The nanobody studied here covers a patch of strands and loops on a DUF1573 domain-containing protein from Flavobacteriaceae, a surface where leucines lie among polar and charged side chains. Every structure and verdict below comes from computation, not from measured affinities.

Target: MKLKYILVSSLLLAFVFSMAQDKGSLVFDNTVCNYGTLKYGEYAECEFNFTNNGKSDLLINSVKSNSRSLTFKLTDSLILKNQKGKLIVIYDTNDEGPIRKTITIFSDGEPSVYTLSLKGRVLPKP

Starting nanobody: EVQLVESGGGLVQPGGSLRLSCAASGRTSITRSMGWYRQAPGKGRELVAGIYSNGGRTGYADSVKGRFTISRDNAKNTLYLQMNSLRPEDTAVYYCAFIHLLVSRNELDAETYWGQGTLVTVSS

Numbering runs sequentially along each chain rather than by an antibody scheme. Substitutions are always in the binder, and each mutant is built from and compared with the template, the best design so far.

## Mutant 1: Position 99

In which direction does I99→F push predicted binding?

Result: Upward. In CDR3, isoleucine and phenylalanine both rest against the target's L59 and L78. The partners are unchanged, so the larger ring probably covers this hydrophobic pair more fully. F99 enters the template.

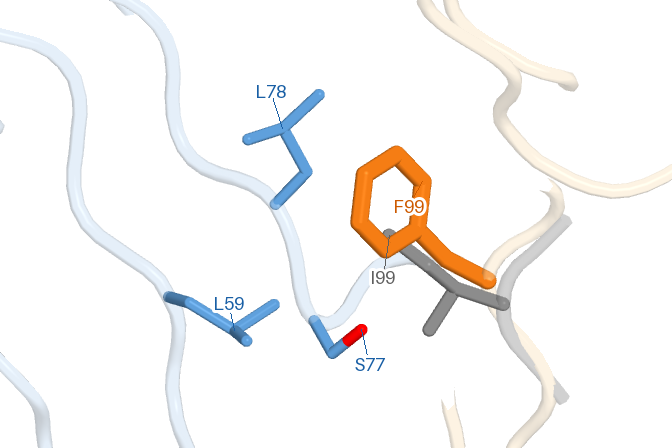
I99→F beside target L59, S77 and L78, with the old side chain gray, the new one orange and target residues blue. Throughout, dashed lines are the polar contacts of just the one model drawn; only those that persist from model to model count as bonds in the text.

## Mutant 2: Position 105

Would R105→P outcompete the template for the target?

Result: No, it is predicted to lose badly. Despite their like charges, this CDR3 arginine lies against target R68 and hydrogen-bonds to its backbone. Proline gives up those contacts and only grazes target L70. Its rigid ring may also distort the neighboring binder backbone, which pairs with the target.

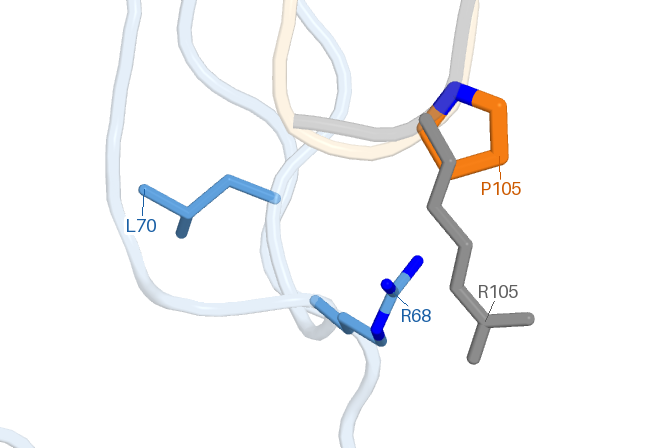
R105→P with target R68 and L70.

## Mutant 3: Positions 32, 33 and 52

Does R32→N/S33→G/Y52→L loosen the binder's hold?

Result: Yes, the modelled hold is greatly reduced. In CDR1, R32 loses a hydrogen bond to the target's T75 backbone, and S33 loses one to D76. In CDR2, leucine stays against target D76 and L80 but lacks tyrosine's bonds to the backbone of L78 and L80. These losses come together, so none can be singled out.

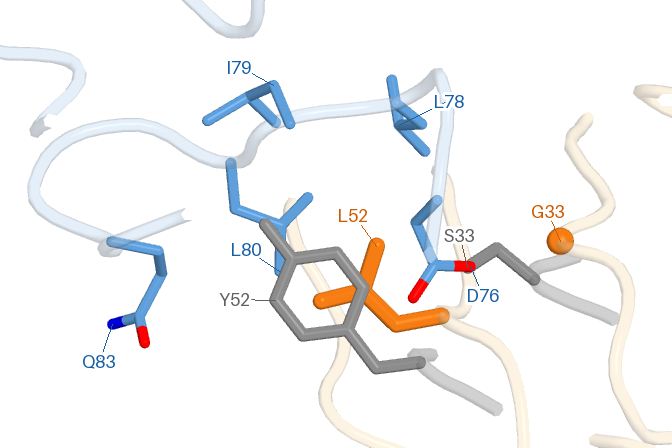
Y52→L and S33→G near target D76, L78 and L80.

## Mutant 4: Positions 57, 99 and 108

How does predicted affinity change with R57→W/F99→W/L108→F?

Result: It falls steeply, and the complex can no longer be modelled reliably. In the template, CDR2's R57 hydrogen-bonds to target Q83, F99 covers the leucine pair, and CDR3's L108 nestles against target V63, F72 and L74. Larger rings may overcrowd these sites, though no dependable structure shows it.

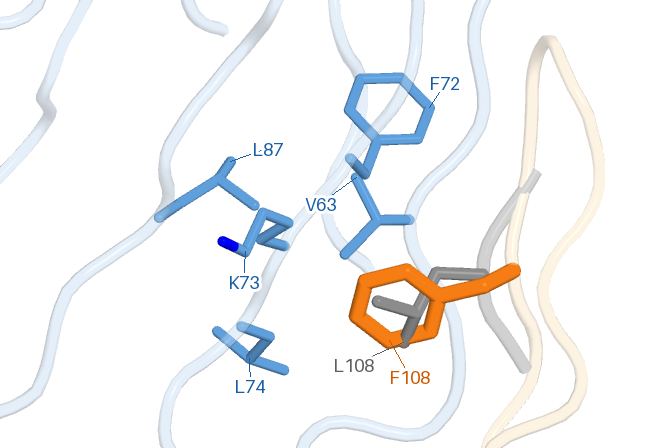
L108→F among target V63, F72 and L74.

## Mutant 5: Positions 57, 106 and 108

Which way does R57→Y/N106→Y/L108→D move predicted binding?

Result: Far downward, with no trustworthy placement of the binder. The template's N106, in CDR3, pairs its backbone with target S65 and L70, where tyrosine may be too bulky. Aspartate at 108 would put a charge against hydrophobic side chains, which is usually costly. Either could contribute, as could the change at 57.

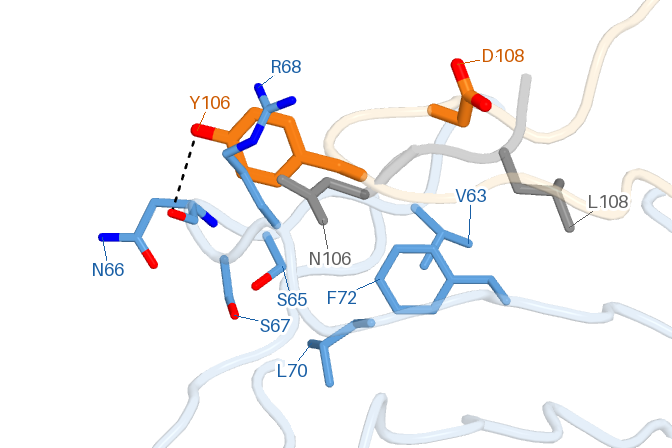
N106→Y and L108→D near target V63, S65, R68, L70 and F72.

## Mutant 6: Positions 57, 101 and 106

Would R57→A/L101→I/N106→G beat the template?

Result: Yes, the prediction suggests it would. A57 trades a hydrogen bond for simple contact with target Q83, while CDR3's I101 adds target D76 to its neighbors L74 and S77. G106 sheds contacts with target S67 and R68 but keeps the backbone pairing, which glycine's flexibility may ease.

Elsewhere, binder R105 and D109 gain salt bridges to target D92 and K64, respectively, while binder D62 loses one to K81. The credit cannot be divided, and all three substitutions carry forward.

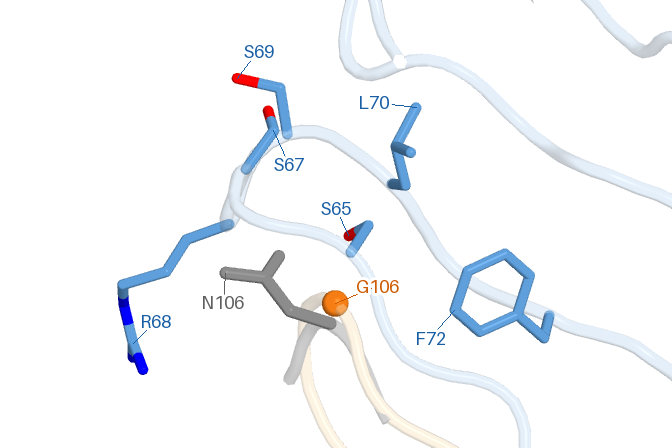
N106→G beside target S65, S67, R68 and L70.

## Mutant 7: Positions 101, 110 and 111

Does I101→L/A110→T/E111→I weaken the grip on the target?

Result: No, the predicted grip becomes firmer. In CDR3, T110 keeps alanine's backbone pairing with target N61, adds hydrogen bonds to S77 and the I60 backbone, and touches L59. Threonine's hydroxyl and methyl seem suited to this partly polar, partly greasy spot, although its effect is not isolated.

The restored L101 leaves target D76, and position 111 has no lasting contact before or after. The binder's framework also gains contacts with target Q21 and S56. This mutant becomes the template.

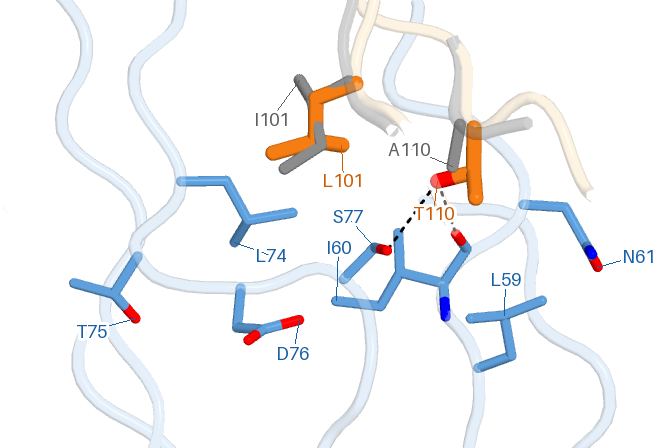
A110→T and I101→L near target L59, I60, N61, L74 and S77.

## Mutant 8: Positions 33, 55 and 109

What does S33→A/G55→T/D109→T do to predicted affinity?

Result: It holds about steady, and the template stays. A33 still touches target L78 but cannot hydrogen-bond to D76, and T109 gives up the salt bridge to K64. Binder position 55, in CDR2, remains away from the target. Those polar contacts may be dispensable, or offset by new bonds from binder R32 and R105 to the target's backbone.

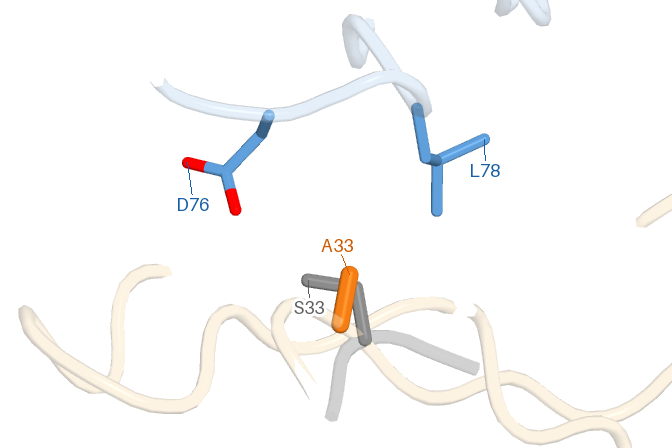
S33→A with target D76 and L78.

## Mutant 9: Positions 32, 52 and 101

In which direction does R32→D/Y52→V/L101→I shift predicted binding?

Result: Sharply downward. V52 retains only target L80 among tyrosine's partners, while I101 regains D76. Position 32 has no stable contact as either residue, but its charge reverses. The shrunken contact at 52 is the most visible change, which does not prove it is the cause.

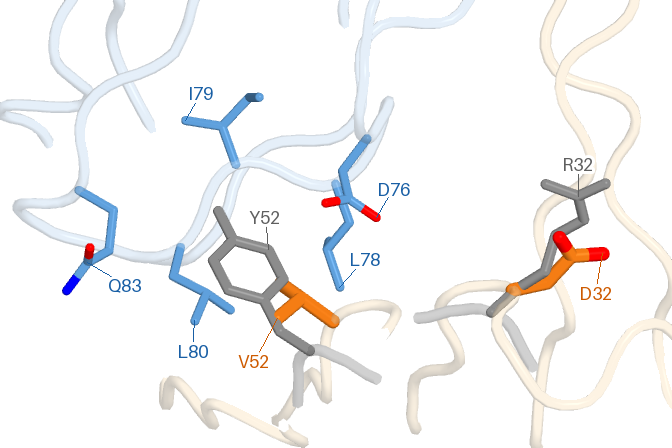
Y52→V and R32→D with target D76, L78 and L80.

## Mutant 10: Positions 32, 54 and 109

Could R32→D/N54→R/D109→T outcompete the template?

Result: No, it is expected to lose. D32 makes no firm contact, CDR2's R54 merely brushes target T75, and T109 again forfeits the bridge to K64. Since D109→T was tolerated among other substitutions in mutant 8, suspicion leans toward positions 32 and 54.

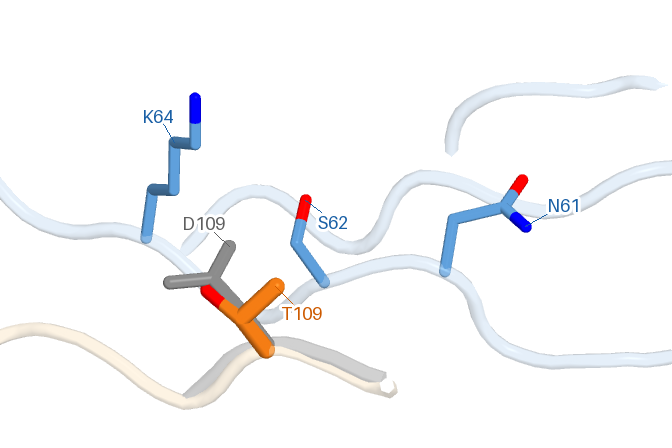
D109→T near target N61, S62 and K64.

## Mutant 11: Positions 33, 99 and 110

Is the binder's hold reduced by S33→K/F99→W/T110→N?

Result: Yes, drastically in the prediction, which finds no convincing bound arrangement. Lysine is much longer than the serine beside target L78, and asparagine may not reproduce threonine's fit between L59 and S77. Both mutants containing W99 fare very poorly, hinting at a size limit, but each carries other substitutions.

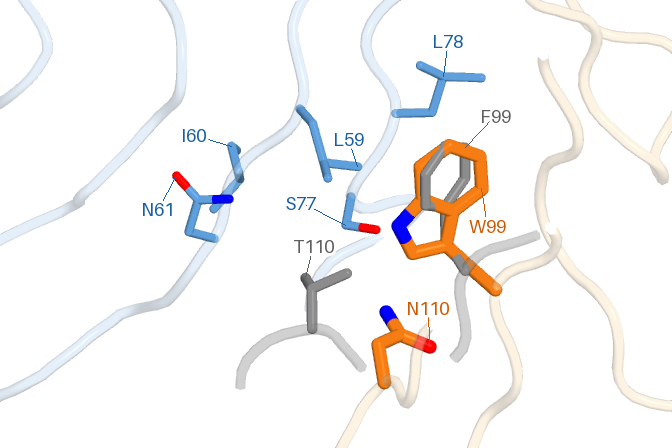
T110→N and F99→W, laid onto the template's pose, near target L59, N61, S77 and L78.

## Mutant 12: Position 52

How does predicted affinity respond to Y52→V alone?

Result: It stays about level, so Y52 is kept. Valine touches only target L80, losing contact with D76 and L78 and both hydrogen bonds to the target's backbone. A new bond from binder S53 to target D76 may compensate. This substitution by itself therefore does not explain mutant 9.

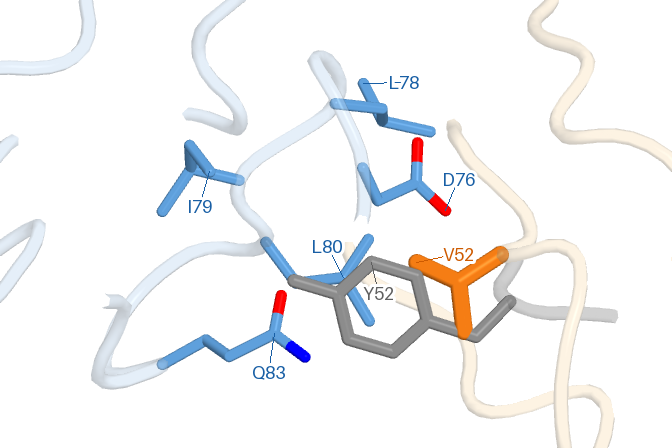
Y52→V beside target D76, L78 and L80.

## Mutant 13: Positions 50, 59 and 112

Where does G50→Y/G59→R/T112→E send predicted binding?

Result: A long way down. In CDR2, Y50 reaches target L78 and L80, and R59 forms a salt bridge with target D57. In CDR3, E112 presses against target L59.

Yet the backbone bond from binder position 50 to target D57 disappears, as do framework contacts with Q21. Replacing two glycines with large residues may push the binder out of place, and a charge beside a leucine may add to the cost.

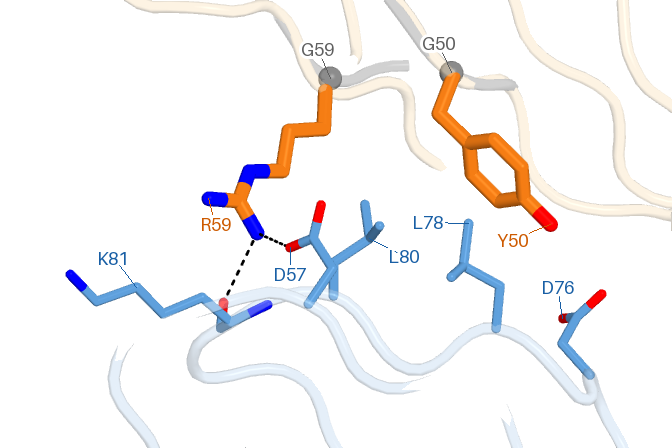
G50→Y and G59→R near target D57, L78 and L80, with the old binder laid onto the new pose.

## Mutant 14: Positions 33, 104 and 108

Would S33→D/S104→A/L108→W win against the template?

Result: No, it is predicted to fall far behind, and its placement is uncertain. D33 would set a negative charge next to target D76, and tryptophan may overfill the hydrophobic site that holds binder L108. The replaced S104, in CDR3, has no regular target contact, making it the least likely cause.

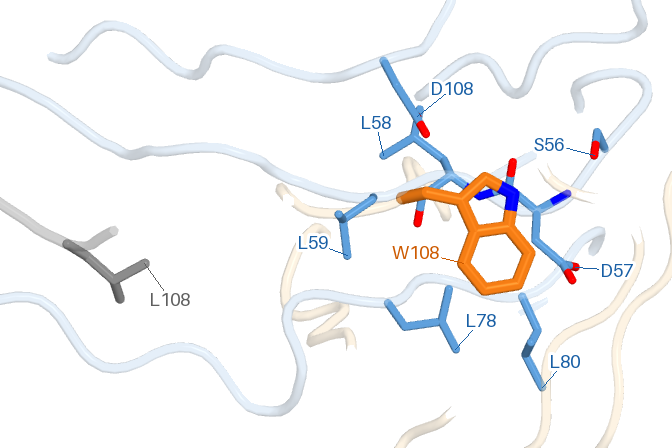
L108→W, laid onto the template's pose, with target D57, L58, L59, L78 and L80.

## Mutant 15: Position 32

Does R32→D alone lessen the hold on the target?

Result: Yes, the computed hold is reduced. The template's arginine has no persistent contact, while aspartate just skims target D76, so repulsion between the two acids is plausible. Binder S33 also loses its contacts with target D76 and L78, although S53 gains bonds to D76. This substitution probably contributes to the declines in mutants 9 and 10.

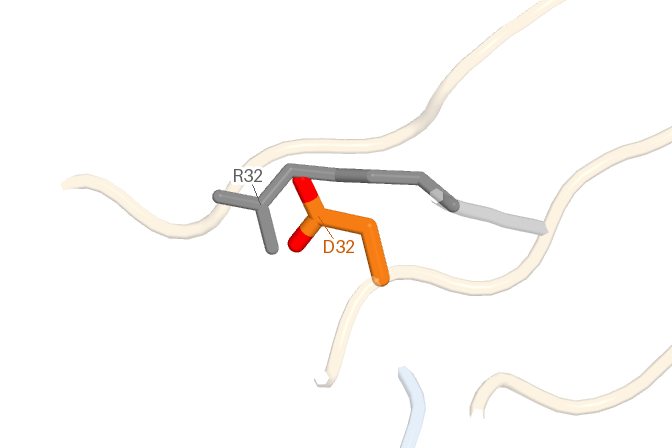
R32→D, with no target residue near enough to be drawn.

## What the target favors

The best design overall is mutant 7, which carries R57→A/I99→F/N106→G/A110→T/E111→I and is predicted to bind far better than the starting nanobody.

Final nanobody: EVQLVESGGGLVQPGGSLRLSCAASGRTSITRSMGWYRQAPGKGRELVAGIYSNGGATGYADSVKGRFTISRDNAKNTLYLQMNSLRPEDTAVYYCAFFHLLVSRGELDTITYWGQGTLVTVSS

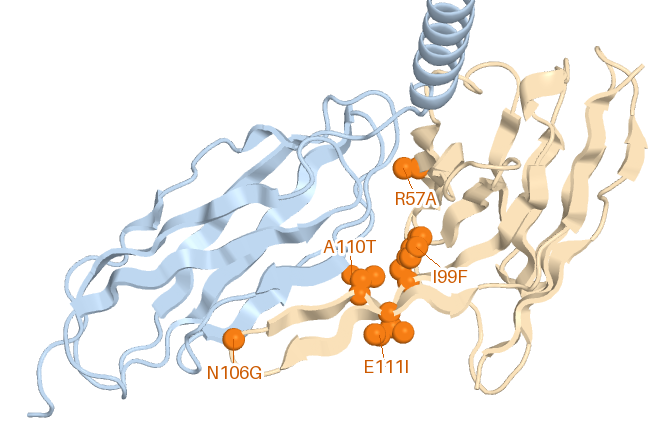
The final complex, with the target pale blue, the binder pale orange and side chains that differ from the start as orange spheres.

The predictions favor a CDR3 that pairs its backbone with the target at binder positions 106, 108 and 110 and covers the nearby hydrophobic residues. Phenylalanine at 99, over target L59 and L78, is the only gain traced to a single substitution. Leucine suits 108, against target V63, F72 and L74, and leucine or isoleucine serves at 101. Glycine at 106 and threonine at 110 each belong to an improved combination.

Around this core, the predictions favor arginine at 32 and 105 and small residues at 33, 50 and 59. Position 52 accepts tyrosine or valine, and the salt bridge from 109 appears optional. They argue against proline at 105 and aspartate at 32. Less certainly, because these substitutions come only in combinations, they also disfavor tryptophan at 99, aromatic or acidic residues at 108, charges at 33, and bulk at 50, 59 or 106.